# Mutating a minibinder against dihydrofolate reductase

The target is dihydrofolate reductase from unclassified Deltaproteobacteria.

Target sequence: MNPILLEAVVAVDERLGIGRAGTIPWRLPADLKHFKTLTRGSQAGETHAVIMGRKTWLSLPPRFRPLEGRHNVVLTRSASWEANGTQTARTLHEGVEILSRKPDLGRVFVIGGHSVYAAAMEYGCETLHVTRVSGDHGCDVFFPEFESLYDLHFLGLPAFEGTTRYRFEIWMRKRSS

Starting binder: QKGPPEVALWKLSDGRYILVIVQRLRYDEKSKKYVYRVQIFFVTVTKKGIKMKLLKERLFKAPGMPQEFVQEVEKLVQ

Predicted starting complex, target first:
Amino acid sequence: MNPILLEAVVAVDERLGIGRAGTIPWRLPADLKHFKTLTRGSQAGETHAVIMGRKTWLSLPPRFRPLEGRHNVVLTRSASWEANGTQTARTLHEGVEILSRKPDLGRVFVIGGHSVYAAAMEYGCETLHVTRVSGDHGCDVFFPEFESLYDLHFLGLPAFEGTTRYRFEIWMRKRSS
Amino acid sequence: QKGPPEVALWKLSDGRYILVIVQRLRYDEKSKKYVYRVQIFFVTVTKKGIKMKLLKERLFKAPGMPQEFVQEVEKLVQ
């Protein structure tokens, strides 16, 4: 009875901003590719899962709903909400329970928004895949502070998309004992 | 014209680290690429300080920061 480990995938600006007025204020094609590579994987016999809030689901371009090759779970309090190719749950724990019954379950990623990330960190999210985006992009939604709870495990080389500098990082939850 | 050194870092399961230092050394007009020095170290943190062992050093010509090298190192440390 091993607990399901959660991993968060997020891009943040210099103030830990993740969104502005319901959108992402930067365009980083390499980060989209990184996200797809990470969450889809290539391991035979396993299908990874993505957990997201309803607002995040609706922010995906329609051609990417559902995210192909992955179990899609949408968290919503609406009992009647449905979307093609998804499973719904009212809470993160309910979503994890649904996923725990899948015989082909691989890794489980939370992909936003703010309340889903916060719930994942309360749950004990093991790994944070963080893309650092340079600059203050005027965000009004933020990722929770995490550096007191996580250790840096991987620091990637800086890269550029136009004038926007970015880096991939991996943070692992500190062991309490 | 040298650029500032940039780093990549992996924490290994045994508590040691792999540190990659990439520094742009100059621009090569003939190839229209930058020359980068890539150094790979094992790093051990001890009570007395930090011990670094140079494992490999190579020069690369590339149009920009050689991201592919990071991916190659990642495969080697797994």
């Amino acid at each position: 009875m091993n607990p399901i480990l959660l991993e968060a995938v997020v891009a943040v600006d210099e103030r830990l901003g993740i969104g502005r007025a319901g959108t992402i204020p930067w365009r980083l094609p390499a980060d989209l590719k990184h996200f797809k590579t990470l969450t889809r994987g290539s391991q035979a016999g396993e299908t990874h899962a993505v957990i997201m809030g309803r607002k995040t689901w609706l922010s995906l371009p329609p051609r990417f709903r559902p995210l192909e090759g992955r179990h899609n779970v949408v968290l919503t309090r609406s009992a009647s909400w449905e979307a093609n190719g998804t499973q719904t749950a009212r809470t993160l724990h309910e979503g994890v329970e649904i996923l725990s019954r899948k015989p082909d379950l691989g890794r489980v990623f939370v992909i936003g928004g703010h309340s889903v990330y916060a719930a994942a960190m309360e749950y004990g999210c093991e790994t944070l895949h963080v893309t650092r985006v340079s600059g203050d992009h005027g965000c009004d939604v933020f990722f929770p502070e995490f550096e007191s709870l996580y250790d840096l495990h991987f620091l990637g080389l800086p890269a550029f998309e136009g004038t926007t500098r970015y880096r991939f990082e991996i943070w692992m939850r500190k062991r309490s004992s | 014209q040298k650029g500032p050194p940039e780093v990549a870092l992996w924490k290994l399961s045994d508590g040691r680290y792999i540190l990659v230092i990439v520094q742009r050394l100059r621009y090569d007009e003939k190839s229209k690429k930058y020359v980068y020095r890539v150094q790979i170290f094992f790093v051990t943190v001890t009570k007395k300080g930090i011990k670094m062992k140079l494992l490999k050093e190579r020069l690369f010509k590339a149009p920009g920061m050689p991201q592919e090298f990071v991916q190659e190192v990642e495969k080697l440390v797994q």

All structures and effects on binding here are a model's predictions, presumably reasonable guesses, and none has been measured.

## The binder's first helix and first strand

A binder with glutamine 67 to threonine is a weaker predicted hit than the baseline, the best design so far (here, the starting one). From the first helix, Gln67 hydrogen bonds to the backbone of target Leu157 and Pro158. Threonine may be too short to do the same, and the model cannot place this variant reliably.

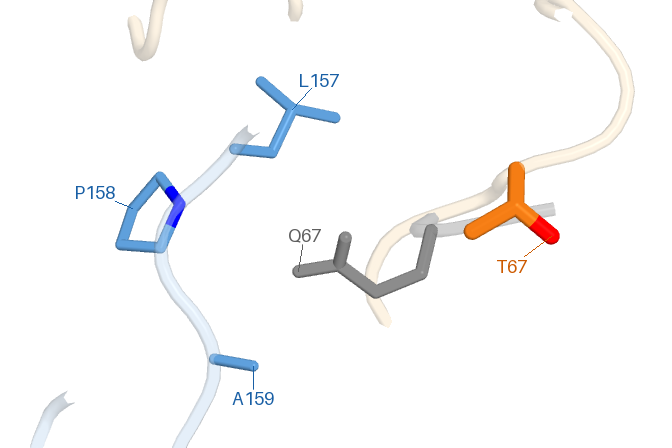
Glutamine 67 to threonine near target Leu157, Pro158 and Ala159, with the old side chain gray, the new one orange and target residues blue. Here and below, any dashes link polar atoms that lie close in one sampled model; the text goes by what most predictions agree on, which may be fewer bonds.

For alanine 8 to lysine, the computed binding is much weaker. Ala8, on the first strand, rests against target Gly156 and Leu157. A methyl group lets the chains lie close together, whereas a long, charged side chain probably has nowhere to go. No dependable complex emerges.

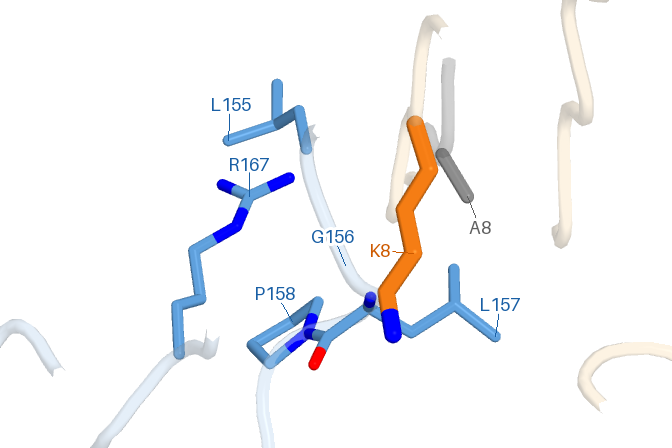
Alanine 8 to lysine, overlaid on the earlier pose, with target Leu155 through Pro158 and Arg167.

According to the prediction, the alanine 8 to leucine variant binds far worse than the baseline. Its placement is also uncertain. Leucine is uncharged and should suit a neighbor like target Leu157, so size is the likely problem with both replacements.

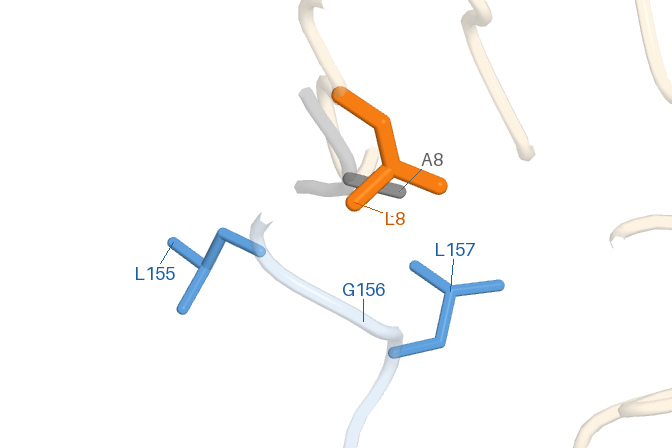
Alanine 8 to leucine beside target Leu155, Gly156 and Leu157.

Changing valine 70 to alanine presumably makes the binder inferior to the baseline. Val70 reaches from the helix to target Phe154 and Leu157. Trimming it would leave that hydrophobic patch less covered, though the variant has no trustworthy pose to confirm this.

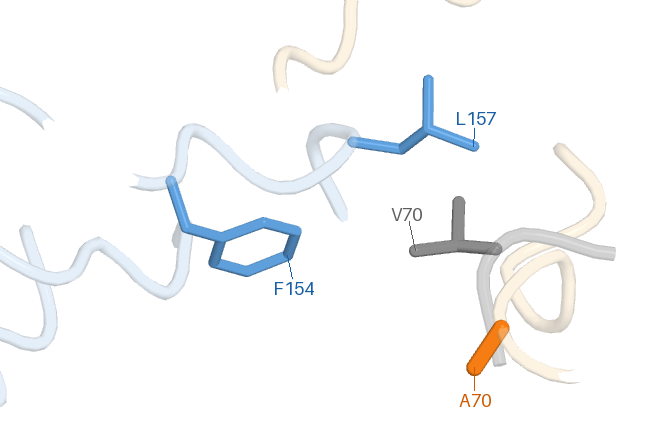
Valine 70 to alanine, overlaid on the earlier pose, with target Phe154 and Leu157.

## The loop before the helix

The predicted effect of proline 66 to asparagine is favorable, and this variant becomes the baseline. Pro66 only grazes target Leu157, and Asn66 only grazes Ala159 and Phe160, so the informative changes are next door. Binder Met65 gains a main-chain hydrogen bond with target Phe160 and a contact with Pro158. Binder Val70 trades Phe154 for Ala159, and Gln67 gives up its bonds to Leu157 and Pro158. Removing proline's ring may free the loop to settle against the target's backbone.

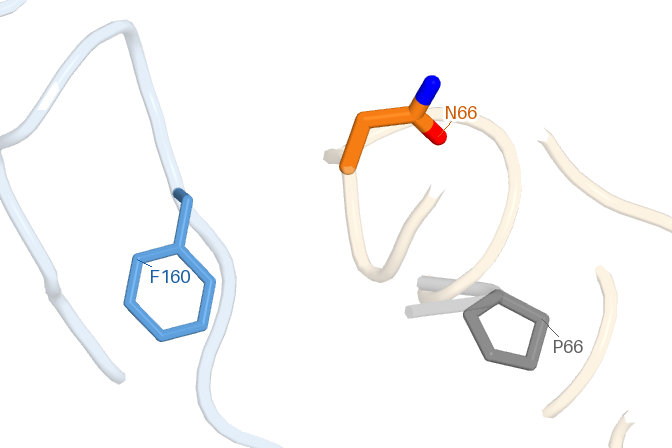
Proline 66 to asparagine near target Phe160, with the old binder overlaid on the new pose.

## Along the first strand

Built on the Asn66 baseline, the leucine 9 to aspartate variant is expected to be a much weaker binder. Leu9 pairs with target Leu155 backbone to backbone, as neighboring strands do in a sheet. Aspartate has the same backbone atoms but is a poor strand former, which may be why the model finds no convincing arrangement.

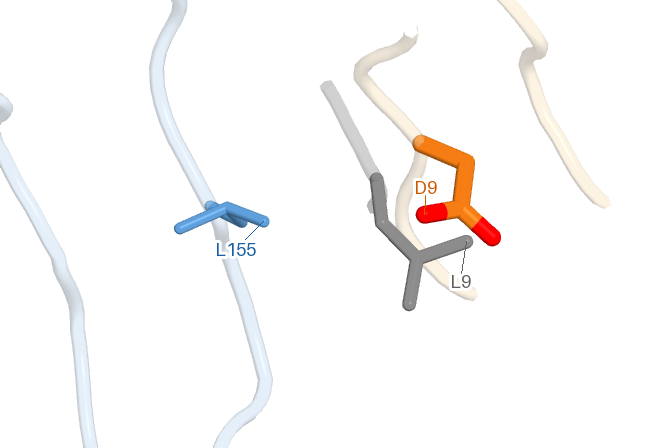
Leucine 9 to aspartate beside target Leu155.

With valine 7 to asparagine, the binder is a far weaker predicted hit. Val7 uses its backbone to hydrogen bond to target Arg167, and the variant cannot be positioned with confidence. Valine favors an extended strand while asparagine is more at home in turns, so the mutation may unsettle the backbone that makes this bond.

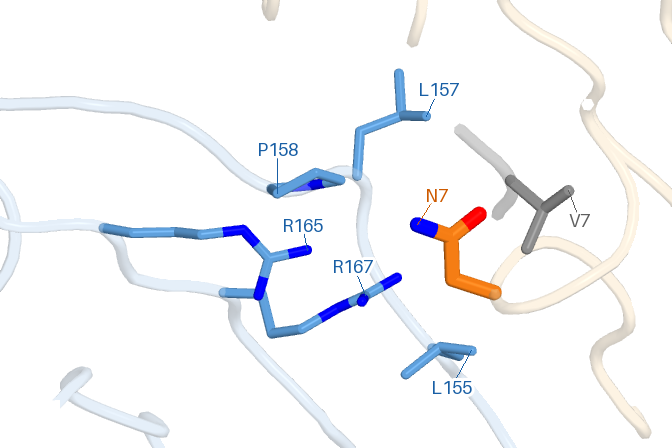
Valine 7 to asparagine, overlaid on the earlier pose, with target Leu155, Leu157, Pro158, Arg165 and Arg167.

Computed binding drops sharply for glutamate 6 to methionine. Glu6 lies against target Pro158 and forms a salt bridge with Arg165. Methionine has similar length but no charge, so it cannot keep that bridge. The resulting complex is too uncertain to show what else changes.

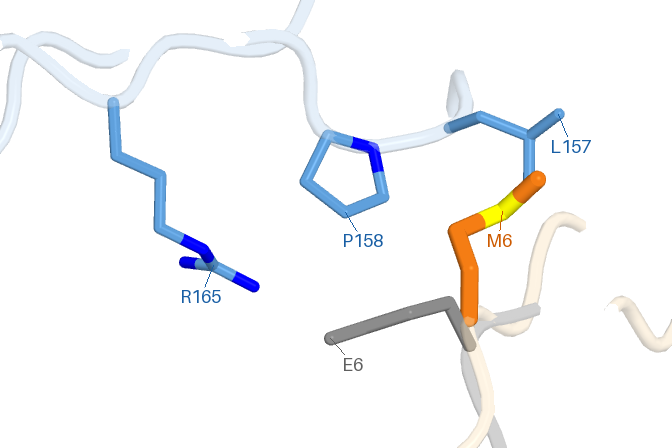
Glutamate 6 to methionine, overlaid on the earlier pose, with target Leu157, Pro158 and Arg165.

## Helix and strand around target residues 154 to 168

The model has the valine 70 to leucine variant binding far worse than the baseline. Both side chains touch target Leu157 and Ala159, so the contacts don't explain the drop. Since the smaller alanine also loses, albeit in the starting design, the site may need something close to valine's size and shape.

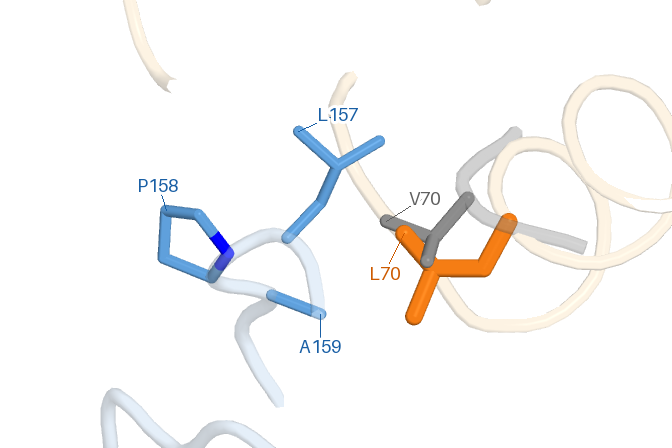
Valine 70 to leucine among target Leu157, Pro158 and Ala159.

Glutamate 6 to valine presumably leaves the binder inferior to the baseline. Val6 keeps the contact with target Pro158 but loses the salt bridge to Arg165. As with methionine, a hydrophobic side chain seems a poor substitute for an acid beside this arginine.

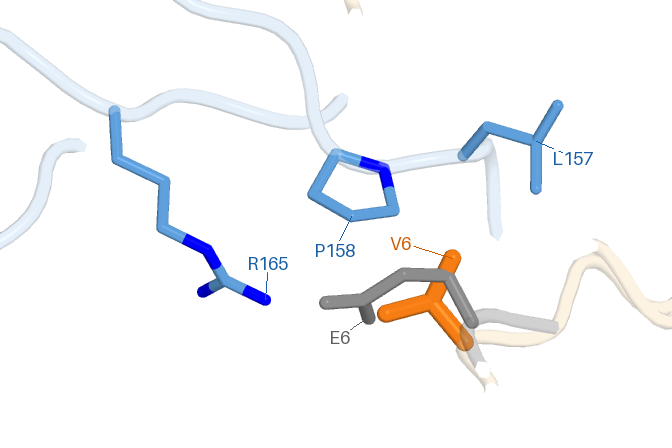
Glutamate 6 to valine near target Leu157, Pro158 and Arg165.

The predicted effect of glutamine 67 to methionine is about neutral, so the baseline stays. In this background Gln67 leans on target Ala30, while Met67 lies against Tyr166 and Phe168. Methionine's flexible, nonpolar chain suits aromatic neighbors, but the exchange apparently brings no net gain.

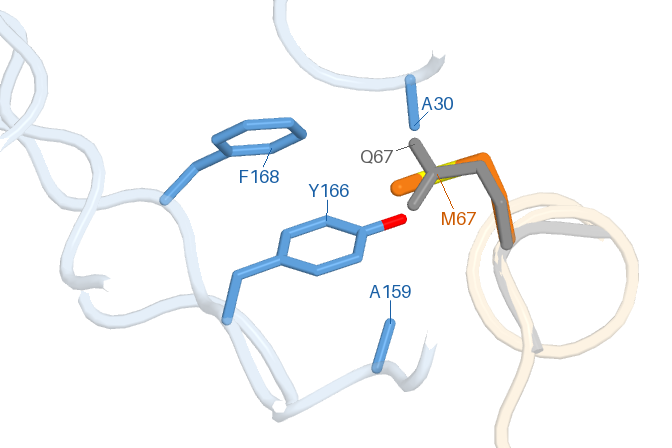
Glutamine 67 to methionine among target Ala30, Ala159, Tyr166 and Phe168.

The glutamate 74 to tyrosine variant is modelled as the stronger binder and becomes the baseline. Glu74, farther along the helix, only skims target Phe154, Gly156 and Leu157. Tyr74 makes solid contact with Phe154 and Leu157 and hydrogen bonds to the Leu157 backbone. An aromatic ring with a polar tip suits a hydrophobic patch edged by exposed backbone, and this seems to outweigh binder Val70 losing touch with target Ala159.

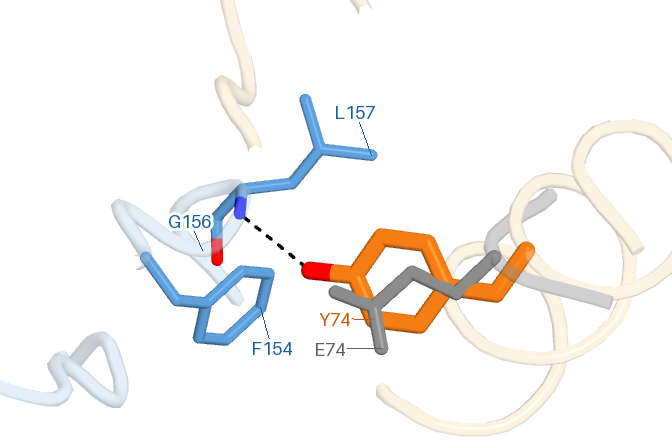
Glutamate 74 to tyrosine beside target Phe154, Gly156 and Leu157.

A binder with valine 7 to phenylalanine is a predicted hit comparable to the baseline, and the mutation is not kept. Phe7 retains the backbone bond to target Arg167 and adds contact with Leu155, to no clear benefit. Valine and phenylalanine are both hydrophobic and comfortable in strands, unlike asparagine, so that character may matter more than size here.

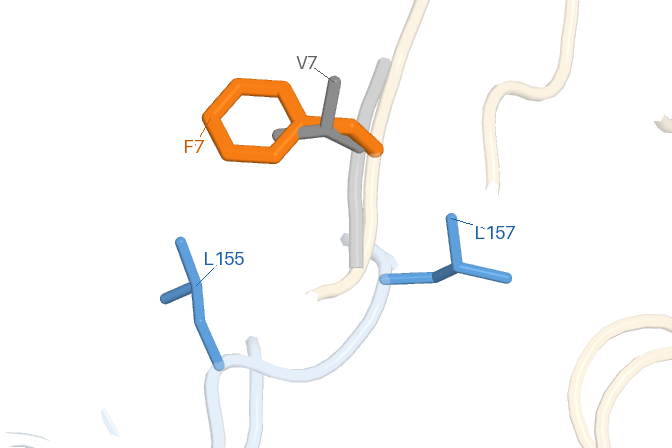
Valine 7 to phenylalanine near target Leu155 and Leu157.

For glutamine 67 to threonine, now made alongside Asn66 and Tyr74, the computed binding is tighter, and the variant becomes the baseline. Gln67 by this stage hydrogen bonds to target Tyr166. Thr67 keeps a bond to Tyr166 and adds a main-chain bond with Phe160. Binder Val70 regains target Ala159, while binder Glu6 loses its salt bridge to Arg165.

This same mutation is unfavorable in the starting design, where glutamine bonds to target Leu157 and Pro158. With those bonds gone, a shorter polar residue may let the helix approach more closely. A rejected mutation can be worth another try once its surroundings have shifted.

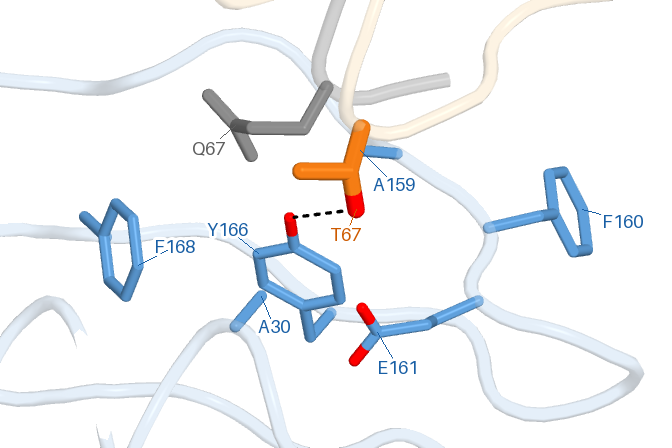
Glutamine 67 to threonine among target Ala30, Ala159, Phe160, Glu161, Tyr166 and Phe168.

## Across the strand, loop and helix

The glutamate 6 to proline variant is predicted to bind worse than the baseline. Both residues touch target Pro158, and the salt bridge is already absent, so the contacts give no explanation. Glutamate may still benefit from the nearby positive charge of target Arg165, and proline may also distort the strand.

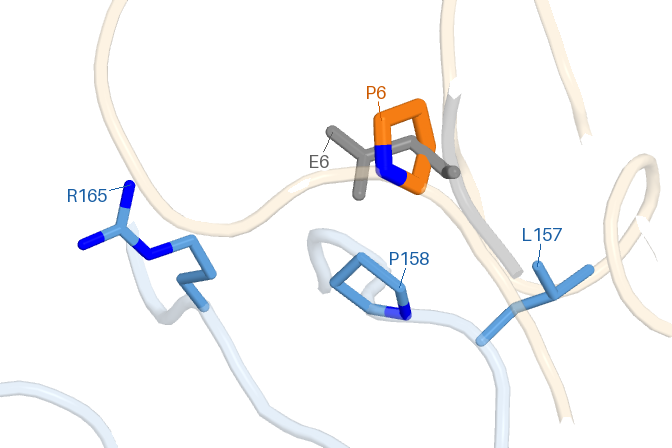
Glutamate 6 to proline near target Leu157, Pro158 and Arg165.

Mutating methionine 65 to glutamine presumably makes the binder far inferior to the baseline. Met65 covers target Leu157 and shares a main-chain bond with Phe160, while Gln65 merely brushes Ala159. Binder Thr67 also loses its bond to Phe160, and binder Lys11 no longer rests against target His153. Methionine's hydrophobic side chain probably anchors the loop so that its backbone bonds can form.

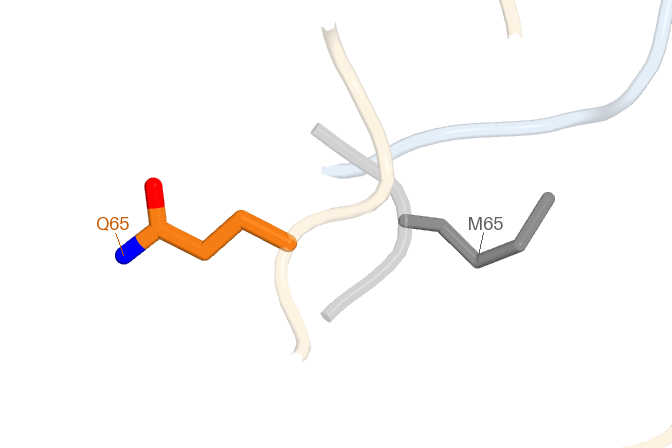
Methionine 65 to glutamine, with the old binder overlaid on the new pose and no target residue close enough to draw.

The modelled effect of lysine 11 to glutamate is detrimental. On the first strand, Lys11 pairs with the backbone of target His153 and lies against that residue. Glu11 keeps both interactions and adds a hydrogen bond to His153, so the contacts don't account for the loss. The charge reversal could be responsible.

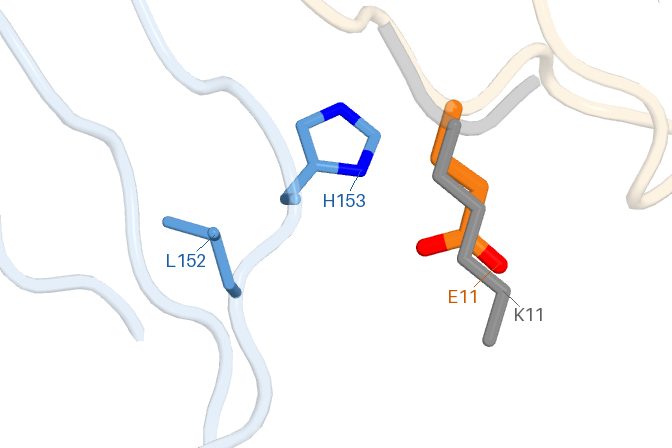
Lysine 11 to glutamate beside target Leu152 and His153.

Reverting tyrosine 74 to glutamate is expected to give a weaker binder than the baseline. Glu74 now has a hydrogen bond to the backbone of target Leu157, but lacks the ring's close fit against Phe154 and Leu157. This suggests that tyrosine's advantage comes mainly from covering the hydrophobic patch.

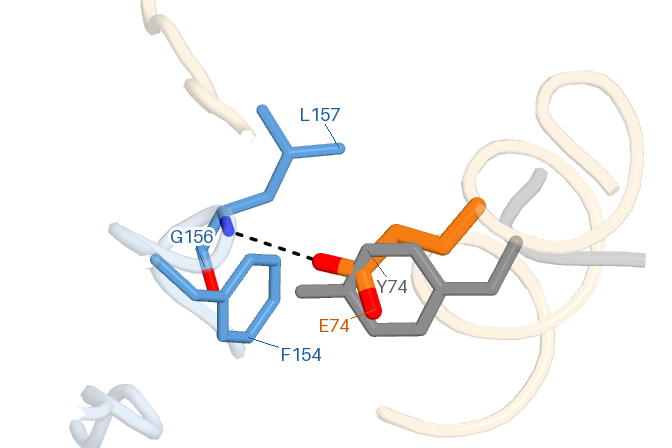
Tyrosine 74 to glutamate beside target Phe154, Gly156 and Leu157.

## What this target wants from a binder

The best design carries proline 66 to asparagine, glutamine 67 to threonine and glutamate 74 to tyrosine. It is predicted to bind far better than the starting design, with a confidently modelled interface.

Final binder: QKGPPEVALWKLSDGRYILVIVQRLRYDEKSKKYVYRVQIFFVTVTKKGIKMKLLKERLFKAPGMNTEFVQEVYKLVQ

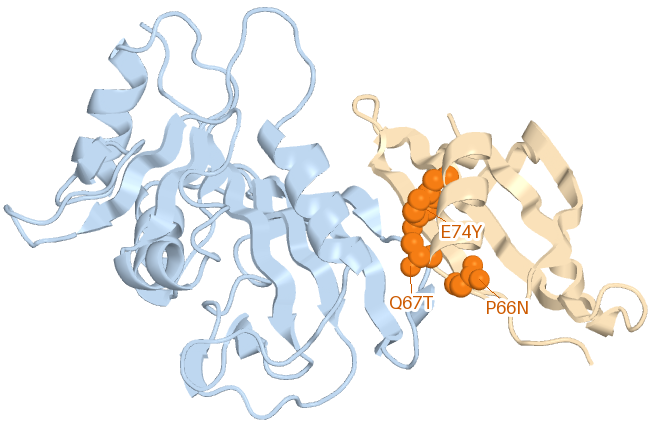
The whole final complex, with the target pale blue, the binder pale orange and the side chains that differ from the start as orange spheres.

The predictions favor a binder strand laid along the target's own, with Leu9 and Lys11 pairing with target Leu155 and His153, and the Val7 backbone bonding to Arg167. They favor hydrophobic strand formers at binder positions 7 and 9, and a very small side chain at 8, opposite target Gly156. Glutamate is preferred at 6, and lysine over glutamate at 11.

Target Leu157 is the hydrophobic center, surrounded by binder Ala8, Val22, Met65, Val70, Val73 and Tyr74, while binder Trp10 and Tyr74 cover target Phe154. Of these, Trp10, Val22 and Val73 are untested. The model prefers methionine at 65, valine at 70 and an aromatic ring at 74. It also favors backbone bonds from binder residues 65 and 67 to target Phe160, with asparagine at 66 and, in the presence of Asn66 and Tyr74, threonine at 67.

The predictions argue against bulk at binder position 8, asparagine at 7, aspartate at 9, nonpolar replacements at 6, a polar replacement at 65, and either shrinking or enlarging Val70. They also warn against counting on an added contact alone, since Phe7 and Glu11 each gain one without improving predicted binding.